The surface this nanobody covers on homogentisate 1,2-dioxygenase from Acetobacteraceae takes in a short helical stretch, proline-bearing loops and several strands, including the end of the chain shown. All structures and binding outcomes here are computational predictions, and none has been measured.

Target sequence: MARVKQFLRLTALFACAGFYPVGTGWAAEHTAQCTQHPAPALPPALAPWTSPTPVSAATQPDGLNVALLTVGKAAQVTLHPTTDIQYSVRPEAPGGKVSSGGLLAFDTPDAGTYRVMLSGRAWLDVIAQGKVTDSTHHQHGPACSGIGKMVDFTLPAGRQTIQISGSGTPTLEVMVIKVQ

Starting nanobody: QVQLQESGGGLVQAGGSLRLSCAASERLFIGSSMGWFRQGPGKEREFAAAIDFLFNQTYYADSVKGRFTISRDNDKNTVYLQMNSLKPDDTAVYYCAARRLIDMDTIRERDKYDYWGQGTQVTVSS

The two are predicted to dock like this:
Amino acid sequence: MARVKQFLRLTALFACAGFYPVGTGWAAEHTAQCTQHPAPALPPALAPWTSPTPVSAATQPDGLNVALLTVGKAAQVTLHPTTDIQYSVRPEAPGGKVSSGGLLAFDTPDAGTYRVMLSGRAWLDVIAQGKVTDSTHHQHGPACSGIGKMVDFTLPAGRQTIQISGSGTPTLEVMVIKVQ
Amino acid sequence: QVQLQESGGGLVQAGGSLRLSCAASERLFIGSSMGWFRQGPGKEREFAAAIDFLFNQTYYADSVKGRFTISRDNDKNTVYLQMNSLKPDDTAVYYCAARRLIDMDTIRERDKYDYWGQGTQVTVSS
């Protein structure tokens, strides 16, 4: 069950490559400069997306106490070379030697469905209670929103770990929101 | 369980305007969407418009683009459909629908919506 859904998240790289879907104008995301498309107006709950604060991802689980995200706030995450990272659970898509990644933590005050939003492409694993949690859904963000990927997880209350792997960029904007 | 109540339907002459309202019995989470589907005589229920709550993006069927505007009032748990330049082909029962967890790729798909209103009749005379 969980590994099958993680395999589908590996195909999220395939879904990102599926920015070439037939019959949509979304292939033009690569041809239309986003200076020609106004950014979508964000509701108050997403206003923090435009004002991220710096967070350095941990390179190993021992560093998670200082690599914290706050649900409802956006972070500009500094990632690290994949070769420097000691993940607590082997990522499904660990990335190549020229990729970046890291570990982060966040607290969920209540059980529910949480959406993790990323500015770019990367593999995302969430660990709850020591186990990798199945994603329940994934999708691209709206064109020109600055959000490249969104992944949903049903999580208990408590401290959760996010593992980011396979990023082609050394920084990544990240925001977690409760959607259910 | 969420209950949806439509209002604002009626009879209008071609070229006229109507504004439909749909009130939800409780606030939906930010990951939700609401929309309008319509069923004309002898036709299947088809997508007309939707708004996602996370990005406030609006989506329209090609047949209503430029004439219909969907909006919401978060304080009143209500979405609206402003229908301008109405045509006889717009005659239908209009159903409000809500979806707990949006997927932008499937926002037009009727079978993905979790809650439905009873419908309100709109009749556009020649």

Numbering runs sequentially along each chain, without an antibody scheme. Every substitution is in the binder, and each mutant is compared with the parent sequence, meaning the best design so far.

What does L54V do in CDR2, where the leucine rests against target L46, R115 and I177? The mutant ranks far lower and cannot be placed reliably on the target. Valine is shorter and branches closer to the backbone, so it probably cannot reach across this patch.

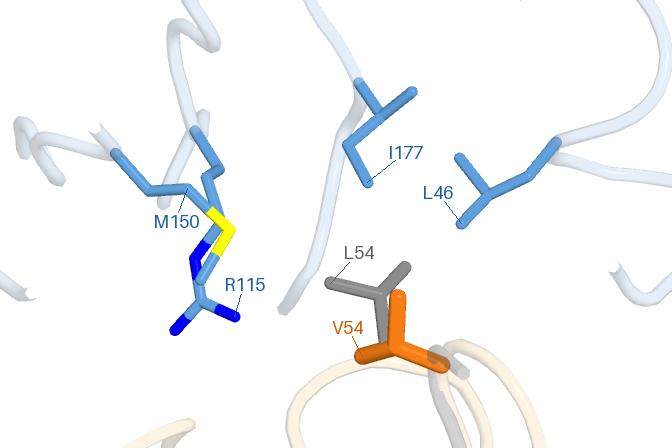
L54V overlaid on the parent pose near target L46, R115 and I177, with the old side chain gray, the new one orange and target residues blue. The close-ups each come from a single predicted structure, whose polar contacts are dashed; a bond that most other predictions lack is treated as absent in the text.

How do F29R and F53W fare together? Binder F29, in CDR1, lies against target V179 and Q180, while F53 in CDR2 has no consistent contact. Predicted binding is greatly reduced, and no dependable pose emerges. Either the new charge or the larger ring could be responsible.

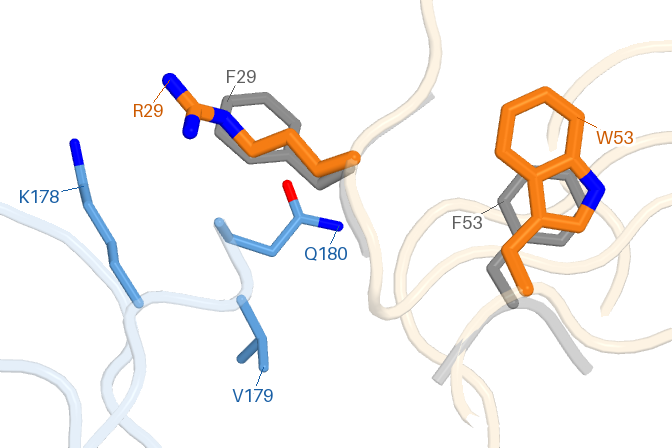
F29R and F53W, with target K178, V179 and Q180.

What follows from L101E, which replaces a CDR3 leucine touching target V179? The mutant is expected to be a much weaker binder, and its placement is uncertain. A carboxylate is likely a poor partner for the nonpolar valine.

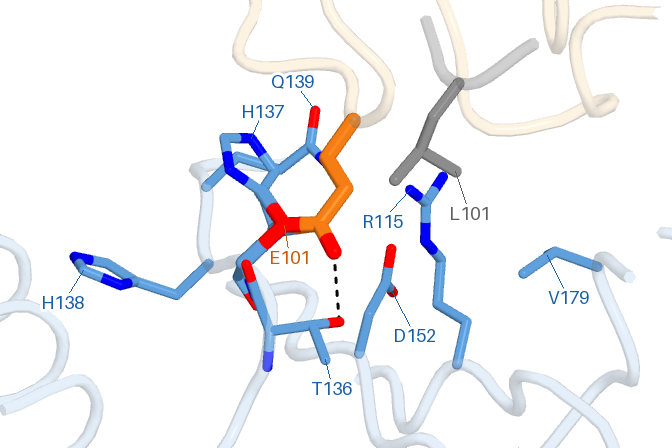
L101E, with target residues including R115, H137 and V179.

What if S32D, at a CDR1 serine that only grazes target Q180, accompanies L54I, at the leucine meeting target L46, R115 and I177? The pair underperforms badly in silico, with no convincing pose. Isoleucine branches early, as valine does, but the added charge could equally be at fault.

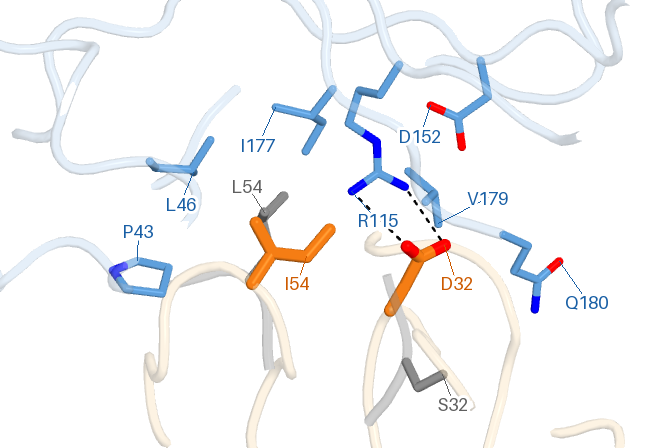
S32D and L54I, with target L46, R115, I177 and Q180.

What is the effect of F55Y on the CDR2 ring that sits among target L46, P142, I147 and M150? Predicted affinity is far lower, and the complex is no longer modelled with confidence. Tyrosine adds only a hydroxyl, which suggests that this greasy pocket lacks the room or a polar partner for one.

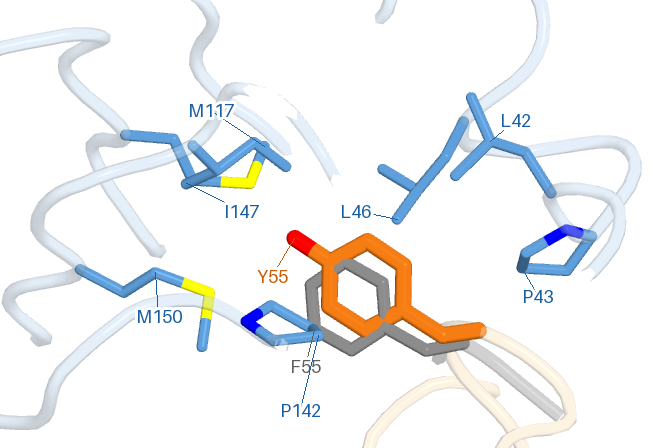
F55Y, with target L46, P142, I147 and M150.

How does F29S perform alongside M104I? Binder F29 touches target V179 and Q180, while M104 in CDR3 covers target G141 and P142 and hydrogen-bonds through its backbone to target Q139. This mutant ranks higher and becomes the parent sequence.

Binder S29 hydrogen-bonds to the backbone of target V179, and I104 keeps the methionine's contacts. Binder D103 and D105 now both touch target Q139, and D105 bonds to the backbone of target H140. The serine's bond and a better-seated CDR3 may each help, but this pair alone cannot separate them.

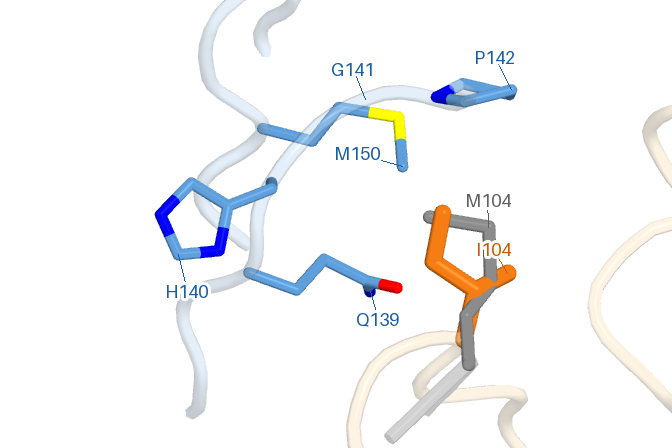
M104I, with target Q139, H140, G141 and P142.

What comes of Q57L, at a CDR2 glutamine lying against target P40 and P142? Predicted binding is improved, and the substitution is carried forward. Leucine touches only target P142 in this model, so the gain may reflect a better nonpolar match to the proline ring.

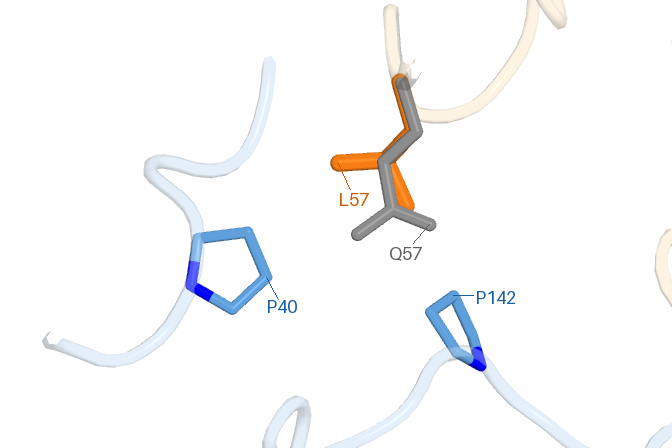
Q57L, with target P40 and P142.

Where does R100L rank, given that this CDR3 arginine leans on target Q180? It ranks about level with the parent sequence, which is retained. The leucine's backbone hydrogen-bonds to target Q180, an interaction open to either residue, so the arginine's charge seems dispensable.

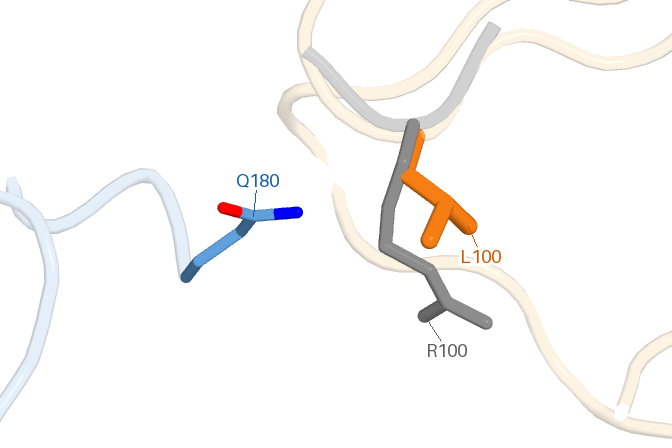
R100L, with target Q180.

What happens when F55L is combined with I102Y? Binder F55 occupies the pocket of target L46, P142, I147 and M150, and the backbone of I102 in CDR3 bonds to target R115 and Q139. The mutant is expected to be a far weaker binder.

Binder L55 reaches only target L42 and P142, and Y102 keeps just the bond to target Q139. Binder I30 and L54 gain contacts, but the backbone bond between binder G31 and target V179 disappears, as does the one from binder D105 to the target H140 backbone. An underfilled pocket is a plausible cause, although the tyrosine may contribute.

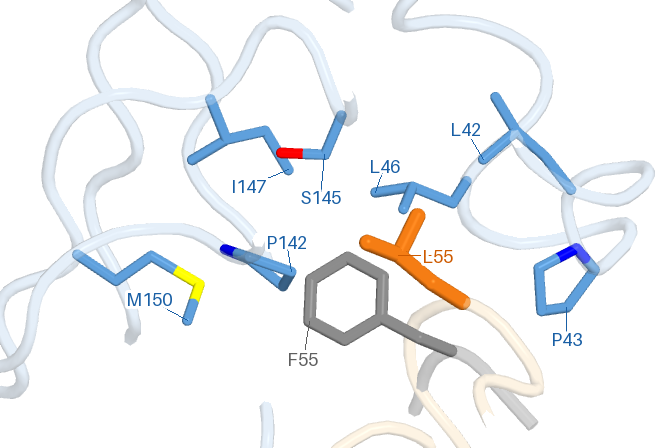
F55L, with target L42, L46, P142, I147 and M150.

How does G31W fare with L54I? The CDR1 glycine makes a backbone-to-backbone hydrogen bond with target V179, and the leucine touches target L46 and I177. The mutant ranks much lower and has no trustworthy pose. Tryptophan could obstruct the close backbone approach, but its effect cannot be separated from the isoleucine's.

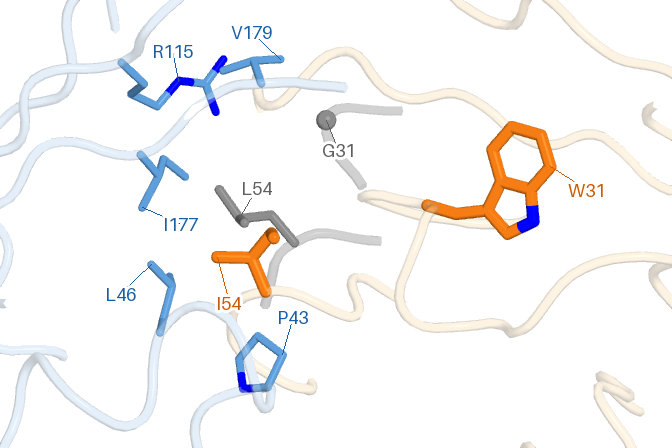
G31W and L54I, with target L46, I177 and V179.

What does L57R do to a leucine that rests on target P142? Predicted binding is essentially unchanged, so leucine stays. Arginine still lies against the proline and adds a hydrogen bond to the backbone of target A143. Its long carbon stem and the new bond may together make up for the leucine.

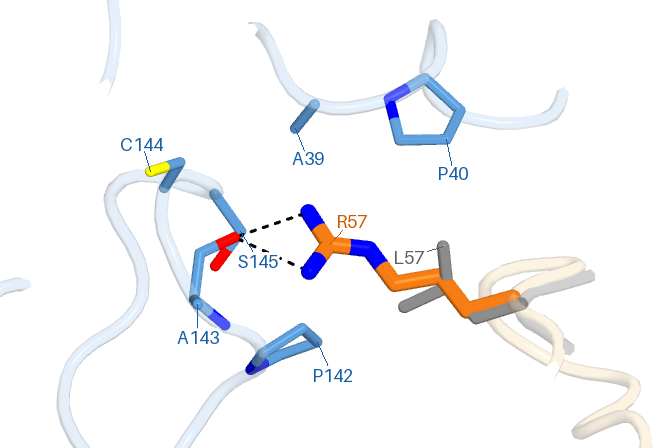
L57R, with target P40, P142 and A143.

What results from D103K with D105L in CDR3? Binder D103 hydrogen-bonds to target H137, D105 bonds to both the side chain and backbone of target H140, and each touches target Q139. Predicted affinity falls sharply, and the binding geometry is unresolved. Removing both carboxylates probably leaves the histidines without suitable partners, though neither substitution is tested alone.

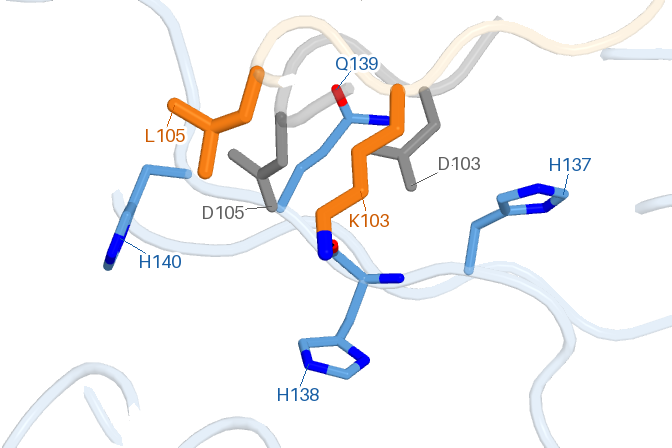
D103K and D105L, with target H137, Q139 and H140.

What about I104M, which restores methionine where isoleucine covers target G141 and P142 and bonds through its backbone to target Q139? The mutant underperforms the parent sequence in silico. Methionine makes the same contacts, but binder D105 loses its hold on target H140. Isoleucine therefore helps in its own right, perhaps because its stiffer side chain steadies the loop.

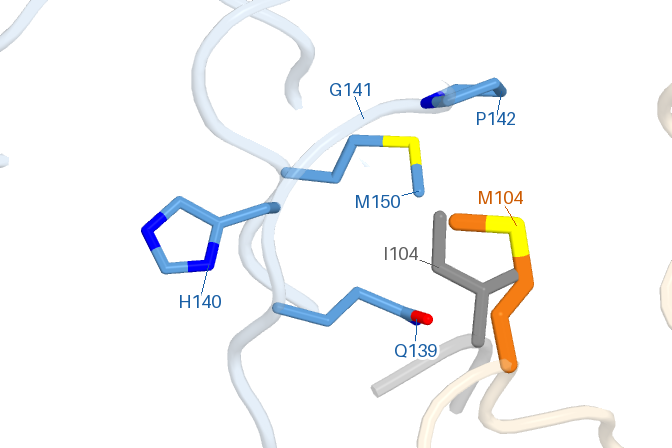
I104M, with target Q139, H140, G141 and P142.

How do L101D and D105T perform? The leucine now meets target T113, V179 and Q180, while the aspartate touches target Q139 and bonds to target H140. Predicted binding is greatly reduced, with no reliable placement. An acid beside target V179 echoes L101E and may suffice to explain this, though the threonine could add to the loss.

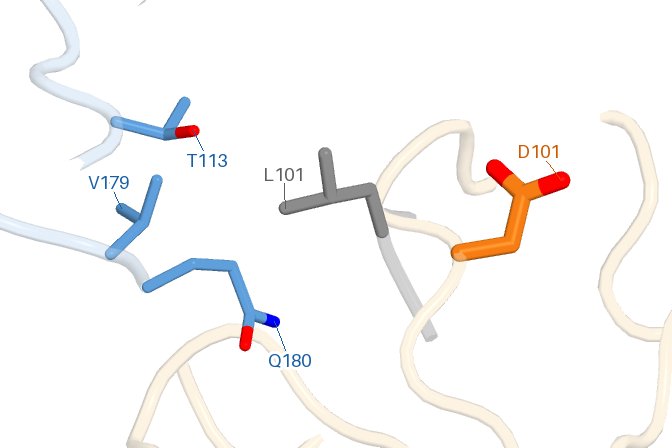
L101D, with target T113, V179 and Q180.

What is the outcome of I102F, at a residue whose backbone bonds to target R115 and Q139? The mutant is expected to be a stronger binder and takes over as the parent sequence. Phenylalanine retains only the bond to target Q139. Binder S29 gains a hydrogen bond to target Q180, while binder D105 loses much of its contact with target H140. These mixed changes do not clearly explain the gain.

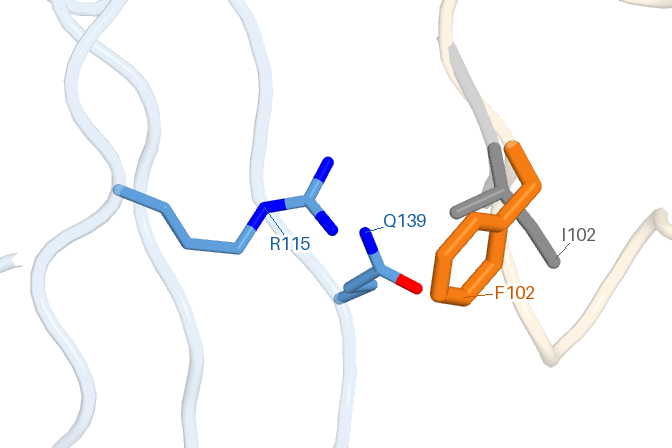
I102F, with target R115 and Q139.

What follows when S29E joins L54R? The serine bonds to target Q180 and the backbone of target V179, and the leucine contacts target L46. Predicted affinity is much lower, and no credible pose is found. Glutamate may be too long for the serine's bonds, while arginine brings charge to a nonpolar contact near target R115. Either could account for the drop.

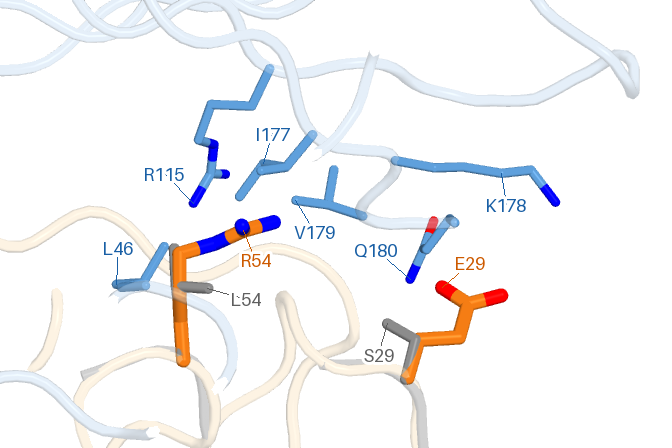
S29E and L54R overlaid on the parent pose, with target L46, R115, V179 and Q180.

How does I104R compare, replacing the isoleucine that covers target G141 and P142 and bonds through its backbone to target Q139? It ranks far lower. Arginine keeps the Q139 bond and P142 contact and adds bonds to the backbones of target H140 and G141. Binder F102 gains a backbone bond to target R115, while binder L101 loses touch with target Q180. The extra bonds may not repay the cost of confining a flexible, charged side chain.

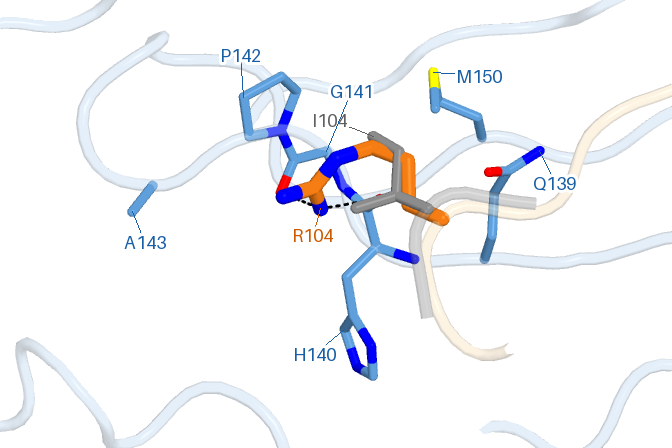
I104R, with target Q139, H140, G141 and P142.

What do L54I and D105P do together, when the leucine touches target L46 and the aspartate now only brushes target H140? The mutant underperforms by a wide margin in silico. Binder I54 meets target L46 and R115, and P105 skims target Q139. Binder F102 trades its bond with target Q139 for one with target R115, D103 loses contact with target Q139, and S29 loses its bond to target Q180. Proline may distort CDR3, but isoleucine at 54 has appeared only in much poorer mutants and is also suspect.

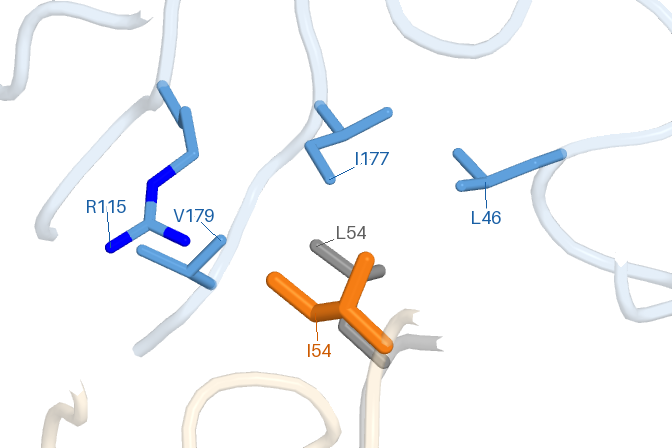
L54I, with target L46, R115, I177 and V179.

The best design overall carries F29S, Q57L, I102F and M104I. It ranks far higher than the starting nanobody, and its interface is predicted with confidence.

Final nanobody: QVQLQESGGGLVQAGGSLRLSCAASERLSIGSSMGWFRQGPGKEREFAAAIDFLFNLTYYADSVKGRFTISRDNDKNTVYLQMNSLKPDDTAVYYCAARRLFDIDTIRERDKYDYWGQGTQVTVSS

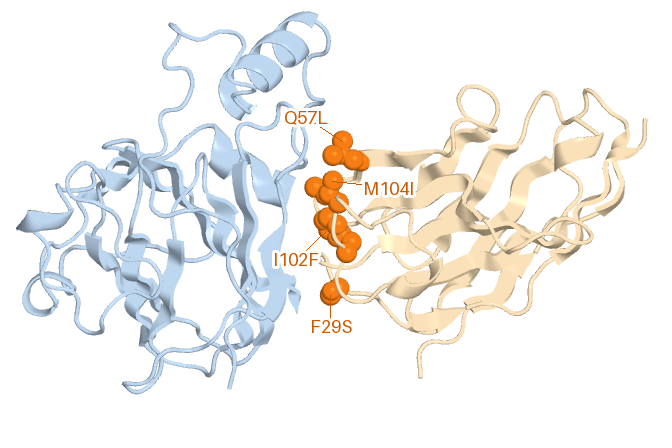
The whole final complex, with the target pale blue, the binder pale orange and side chains that differ from the start as orange spheres.

Against this target, the predictions favor a nonpolar CDR2, with binder F55 filling the pocket of target L46, P142, I147 and M150, and binder L54 beside target L46. Binder position 57, over target P142, accepts leucine or arginine. At target V179 and Q180, the favored design uses a small hydrogen-bonding serine at binder 29, glycine at 31 and leucine at 101, while binder 100 takes arginine or leucine. Along target H137 to P142, it uses phenylalanine at binder 102 and isoleucine at 104, both bonding through their backbones to target Q139, with aspartate at 103 partnering target H137.

The predictions disfavor valine at binder 54, tyrosine at 55, an acid at 101 and arginine at 104, and they prefer isoleucine to methionine at 104. Isoleucine or arginine at 54, leucine at 55, bulk at 31, added charge at 29 or 32, and replacing the aspartates at 103 or 105 also look risky, though that evidence comes only from paired substitutions.